The target was the lactose-specific IIa component of the PTS system from Erysipelotrichales.

Target sequence: MEELEISLMQIISYSGEARSLCFEALQSYRDGDKEAGRKQYKDAEENLYTAKRAHSRILKQSANGEFDQISLLMVHAEDQMMASEIIYQMTRELFHCMSETKG

Starting minibinder sequence: SDEVIELLEKIASEGISPEEAEYYIKLIKEIFKENPDNIKYSAVTLHVEVLVLAVKYKDFKALKKIARYIIRRLQ

In silico complex, binder last:
Amino acid sequence: MEELEISLMQIISYSGEARSLCFEALQSYRDGDKEAGRKQYKDAEENLYTAKRAHSRILKQSANGEFDQISLLMVHAEDQMMASEIIYQMTRELFHCMSETKG
Amino acid sequence: SDEVIELLEKIASEGISPEEAEYYIKLIKEIFKENPDNIKYSAVTLHVEVLVLAVKYKDFKALKKIARYIIRRLQ
């Protein structure tokens, strides 16, 4: 229970930060500060990686049959991590689009 | 409301103690209970529970990240 709660907290907090940093990176890029945008995107990657590591711990617990029931907070953590992964990938695609239109 | 955002800003402040954070979270929950039809509060209720976990485990980095996220959702 304590390890589960810590993992859920880490998933939600780090994935949320990754998502926020992606939007900041896009704004920095649009403002012409590509160096800040690249750093923010790199920081987003590191936060997402931390969330994925915490998620791995939950997957191992699930595979070992350690959960009796799925809680709403567990569902929330999955939703938040998936949303951040998608936003992270879309941010990369948007960077490519912005680079192509500047020909 | 502005009051919830002010409480969250205090939670995110440098040097916040677990006791102070716990008190501010309690006030936020009371405001949510007083406003059951507020869709924005409903949307972040689970994030407020994560603040409780962050205080419980004294993870002030997580506490700040979640508090800032909730502020963005309420603005």

All structures and effects on binding were computed, not measured, and are at best plausible predictions.

## Variant 1: Y57M

Introducing Y57M was predicted to lower binding sharply. Binder Tyr57, in helix 3, had lain against target Glu2, Glu5 and Ile6 and hydrogen-bonded to Glu5. Methionine, lacking both ring and hydroxyl, gave no reliable model of the complex.

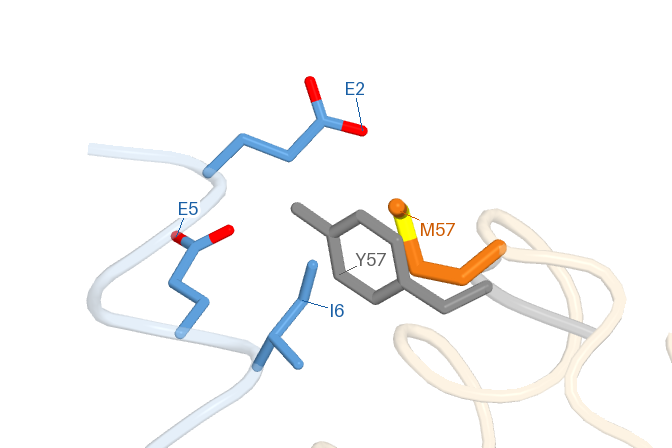
Y57M is shown with the old side chain in gray, the new one in orange, and target Glu2, Glu5 and Ile6 in blue. Each close-up shows one of several predicted models, with close polar atoms joined by dashes; the text goes by what most predictions agree on, which may be fewer bonds.

## Variant 2: V50K

When V50K was introduced, predicted binding weakened greatly. Binder Val50, in helix 3, had contacted target Met9 and Ile12. The variant could not be placed with confidence, probably because a charge suited this nonpolar patch poorly.

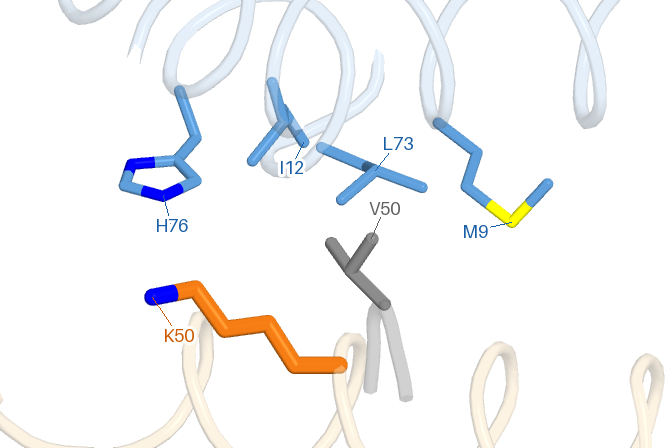
V50K is shown with target Met9, Ile12, Leu73 and His76.

## Variant 3: Y57R+A62N+K65R

With Y57R+A62N+K65R, binding was expected to fall far below that of the starting design. In helix 4, binder Ala62 had touched target Met9, and binder Lys65 had lain along target Ser13, Tyr14 and Glu17. Both changed together with binder Tyr57, and no dependable complex emerged to separate their effects.

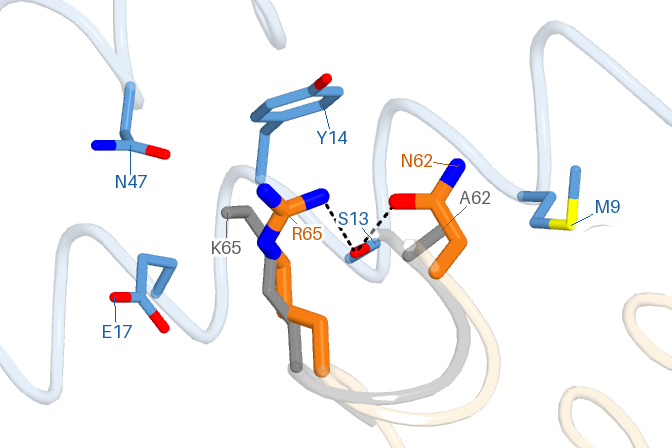
A62N and K65R are shown with target Met9, Ser13, Tyr14 and Glu17.

## Variant 4: A62Y

The A62Y variant's affinity was estimated to be much lower than the starting design's. Its binding mode was uncertain, but tyrosine may have been too large for the space beside target Met9.

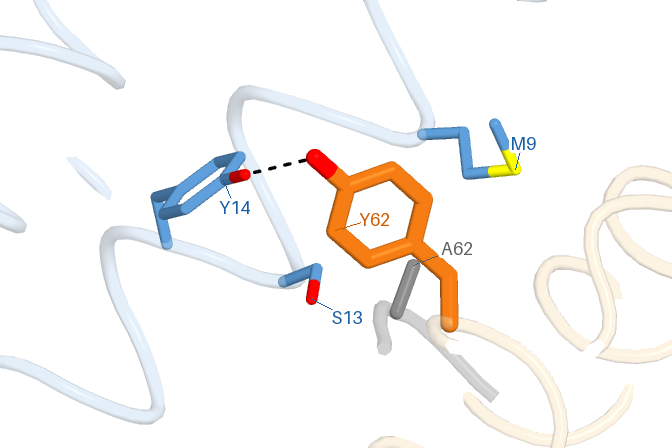
A62Y is shown with target Met9, Ser13 and Tyr14.

## Variant 5: H47D

For H47D, predicted binding was much higher, and this variant replaced the start as the working design. Like the histidine, binder Asp47 in helix 3 touched and hydrogen-bonded to target His76, and a carboxylate may have been the better partner for that ring. Binder Tyr69 also gained a hydrogen bond to target Gln80.

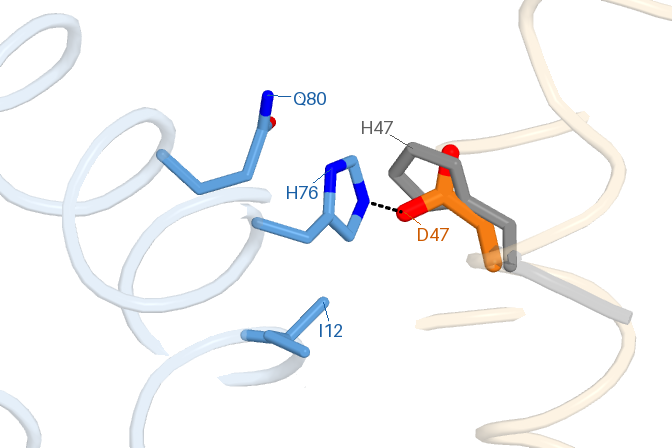
H47D is shown with target Ile12, His76 and Gln80.

## Variant 6: L53Y+Y57R

Introducing L53Y+Y57R into the working design was predicted to reduce binding severely. Binder Leu53 had rested on target Glu5 and Met9, one helical turn from binder Tyr57. No convincing complex was obtained, and either mutation could have disrupted this patch.

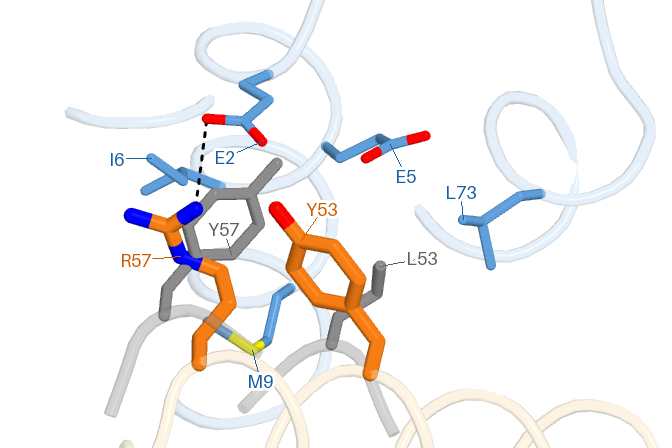
L53Y+Y57R is shown with target Glu2, Glu5, Ile6 and Met9.

## Variant 7: V50E+K56R+Y69F

When V50E+K56R+Y69F was introduced, modelled binding weakened greatly, leaving no trustworthy bound structure. Binder Lys56 had formed a salt bridge with target Glu5, while binder Tyr69 had contacted target Gly16 and Arg19 and hydrogen-bonded to Arg19 and Gln80. A charge at binder position 50 was again a plausible cause, though it was not isolated.

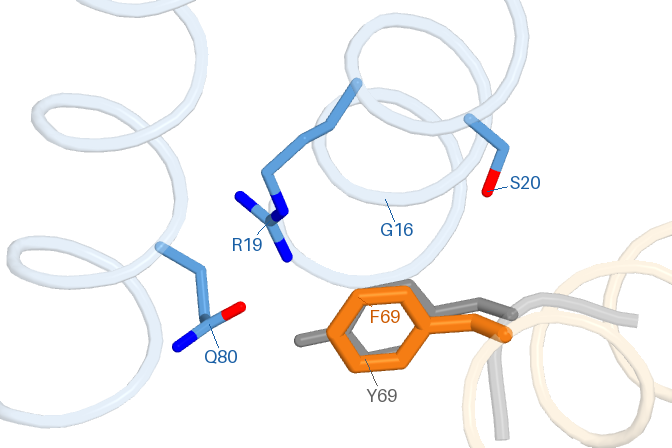
Y69F is shown with target Gly16, Arg19, Ser20 and Gln80.

## Variant 8: Y57N

With Y57N, binding was expected to drop steeply relative to the working design. Asparagine still touched target Ile6 but lost Glu2 and Glu5, suggesting that tyrosine's long aromatic side chain mattered. Binder Leu53 and Tyr69 also lost contact with target Met9 and Gly16, respectively.

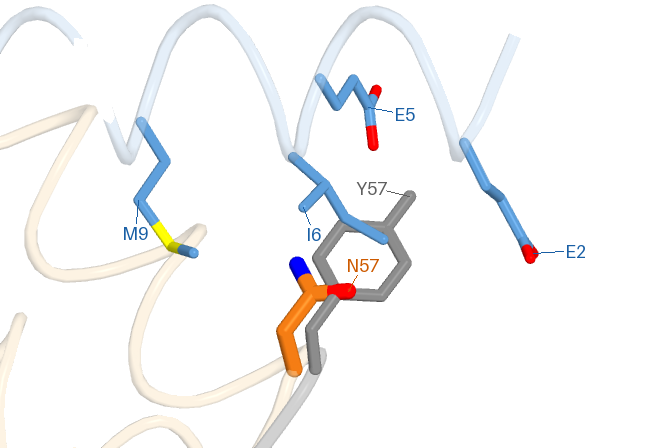
Y57N is shown with target Glu2, Glu5, Ile6 and Met9.

## Variant 9: A54E

The A54E variant's affinity was estimated to be far below the working design's. Binder Ala54 had only grazed target Met9, whereas glutamate pressed against it and hydrogen-bonded to target Ser13. However, binder Ala62, Lys65 and Arg72 lost their respective contacts with target Met9, Ser13 and Glu24, so the larger, charged residue may have displaced helix 4.

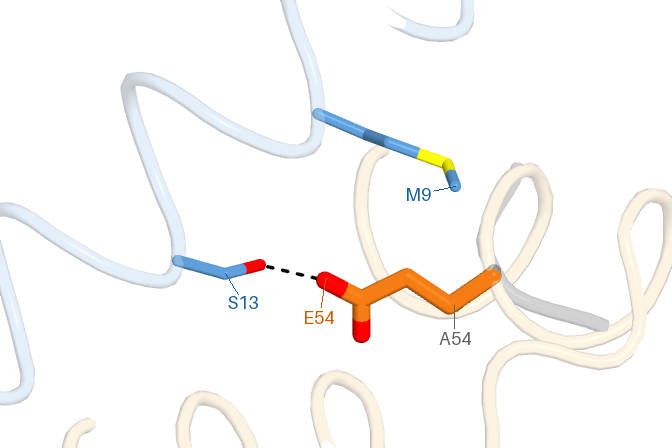
A54E is shown with target Met9 and Ser13.

## Variant 10: L46Q

For L46Q, predicted binding was lower. Glutamine kept the contacts that binder Leu46 had made from helix 3 with target Leu72 and His76, so lost contacts did not explain the decline. A polar amide may have suited that surface less well.

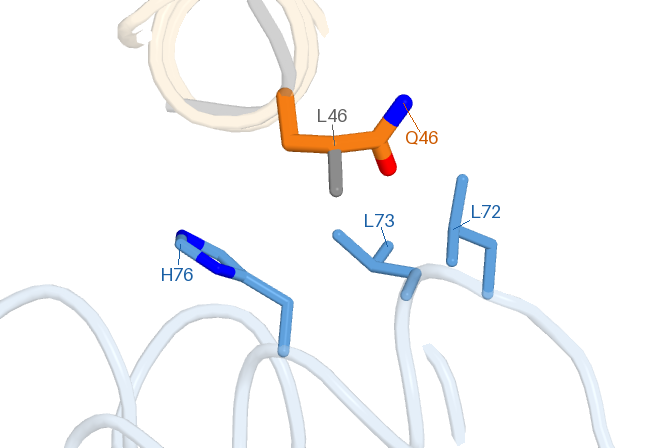
L46Q is shown with target Leu72, Leu73 and His76.

## Variant 11: L46T+L53V+I66W

Introducing L46T+L53V+I66W was predicted to lower binding drastically. Two interface leucines became shorter residues, while bulky tryptophan replaced binder Ile66, which had sat against target Ile12 and Ser13. Without a reliable complex, lost packing could not be distinguished from crowding.

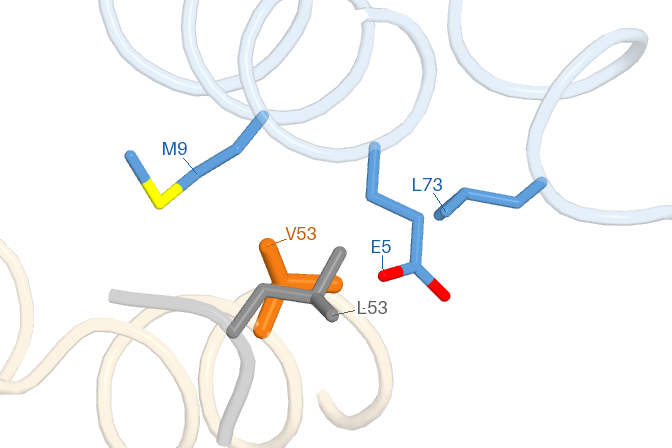
L53V is shown with target Glu5, Met9 and Leu73.

## Variant 12: R72F

When R72F was introduced, predicted binding improved, and the mutation joined the working design. Binder Arg72, in helix 4, had touched target Ser20 and formed a salt bridge with Glu24. Phenylalanine kept Ser20 and reached target Phe23. This aromatic contact presumably outweighed the lost bridge, the separation of binder Ile66 from target Ile12, and the approach of binder Arg73 to the like-charged target Arg19.

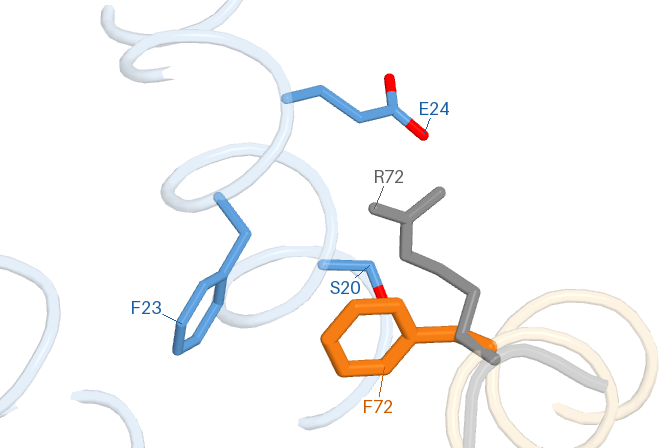
R72F is shown with target Ser20, Phe23 and Glu24.

## Variant 13: K61V+A62V

With K61V+A62V, binding was expected to increase, and both mutations were carried forward. Binder position 61 only brushed target Tyr14 before and after, while binder Val62 reached target Ser13 as well as Met9. Target Met9 also gained binder Tyr57 as a neighbor and lost binder Ala54. Neither mutation could be credited alone.

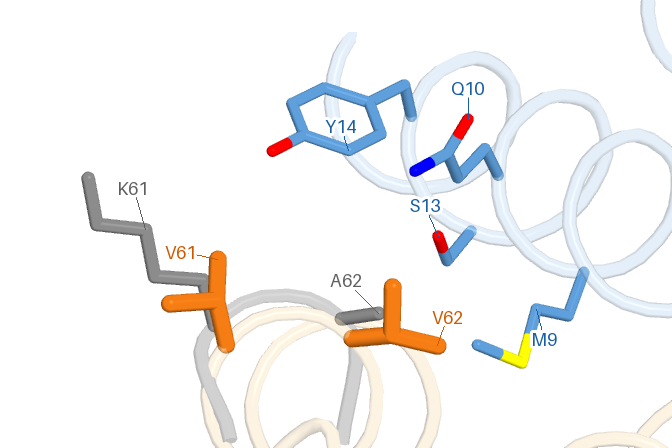
K61V+A62V is shown with target Met9, Gln10, Ser13 and Tyr14.

## Variant 14: A43E+I66T

The A43E+I66T variant's affinity was estimated to be lower than the working design's. Binder position 43 had no stable target contact in either form, and threonine at 66 gave up most of isoleucine's contact with target Ser13. Looser packing was a possible cause, although A43E could have contributed.

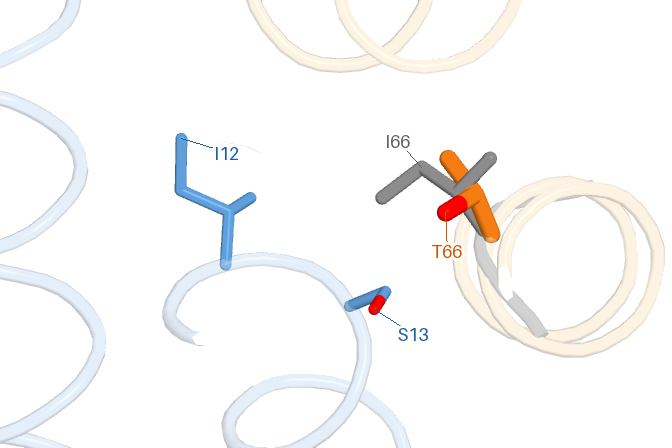
I66T is shown with target Ile12 and Ser13.

## Variant 15: D47E

For D47E, predicted binding was roughly steady, and the working design kept Asp47. Glutamate preserved the hydrogen bond to target His76 and also leaned against it, consistent with either acid suiting this site. Binder Tyr69 lost its hydrogen bond to target Gln80 without evident net cost.

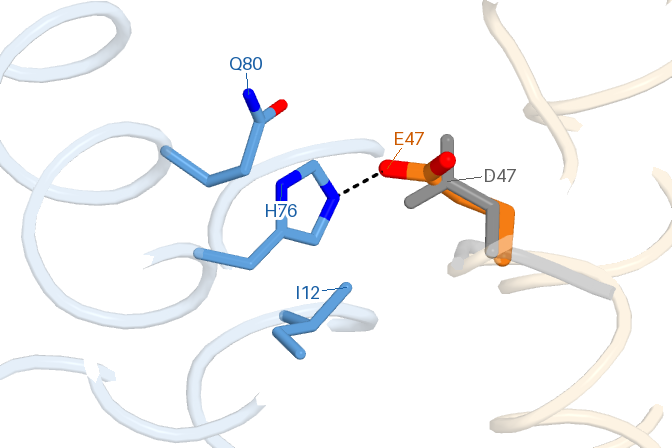
D47E is shown with target Ile12, His76 and Gln80.

## Variant 16: V62A+Y69F+R73T

Introducing V62A+Y69F+R73T was predicted to raise binding, and this variant became the working design. Binder Phe69 stayed against target Gly16 and Arg19 without tyrosine's hydrogen bonds. Binder Thr73 made no lasting target contact but removed a positive charge near target Arg19. The restored binder Ala62 kept target Met9 but lost Ser13, and binder Tyr57 lost Met9. Reduced repulsion may have helped, but R73T was not tested alone.

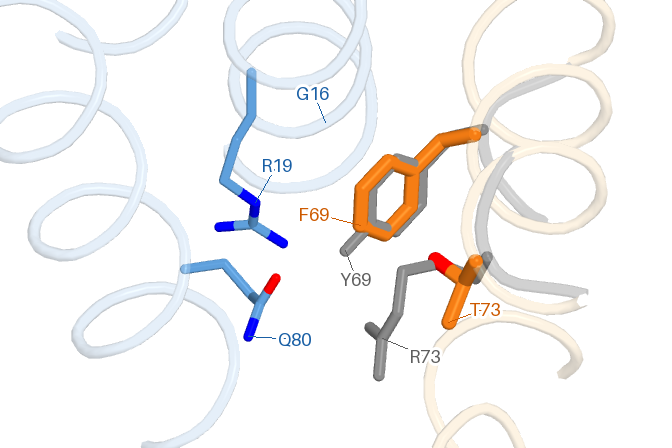
Y69F and R73T are shown with target Gly16, Arg19 and Gln80.

## Variant 17: L46A+I66V

When L46A+I66V was introduced, computed binding weakened greatly. Binder Leu46 had spanned target Leu72, Leu73 and His76, whereas alanine reached only His76. Binder Val66 retained target Ser13, and binder Leu53 lost target Met9. The missing leucine contacts offered the likeliest explanation, although the two mutations were not separated.

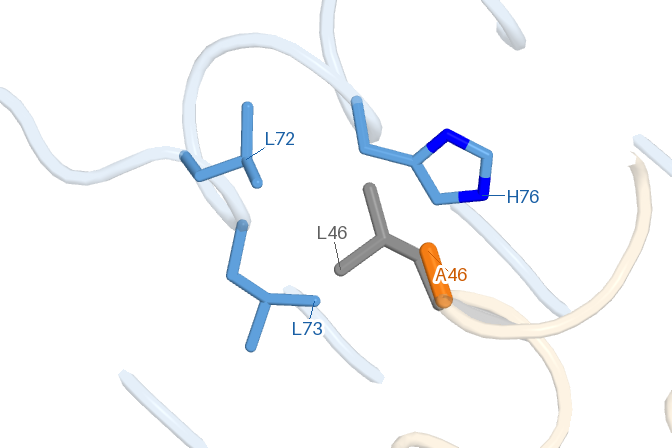
L46A is shown with target Leu72, Leu73 and His76.

## Final design and target preferences

The best design was variant 16, which carried H47D+K61V+Y69F+R72F+R73T and was predicted to bind far better than the start, with a confidently modelled interface.

Final sequence: SDEVIELLEKIASEGISPEEAEYYIKLIKEIFKENPDNIKYSAVTLDVEVLVLAVKYKDFVALKKIARFIIFTLQ

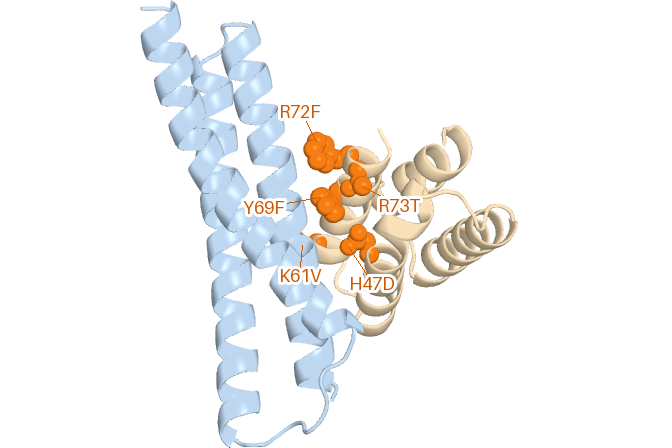
The final complex is shown with the target in pale blue, the binder in pale orange, and side chains differing from the start as orange spheres.

On binder helix 3, the predictions favored hydrophobic packing: Leu46 against target Leu72, Leu73 and His76, Val50 against target Met9 and Ile12, and Tyr57 across target Glu2, Glu5 and Ile6. They also favored an acid at binder position 47, facing target His76. Binder Leu53 and the salt-bridging Lys56 were retained, though never varied alone.

On helix 4, the predictions favored a small residue at 62 beside target Met9 and phenylalanine at 72 beside target Phe23. Binder Val61, Ile66, Phe69 and an uncharged residue at 73 had support only from combined mutations. Binder Lys65 and Arg68 supplied positive partners for target Glu17 in the final model.

The changes predicted to be worth avoiding were charges at binder positions 50 or 54, a bulky ring at 62, polar or shorter residues at 46, and loss of the tyrosine at 57.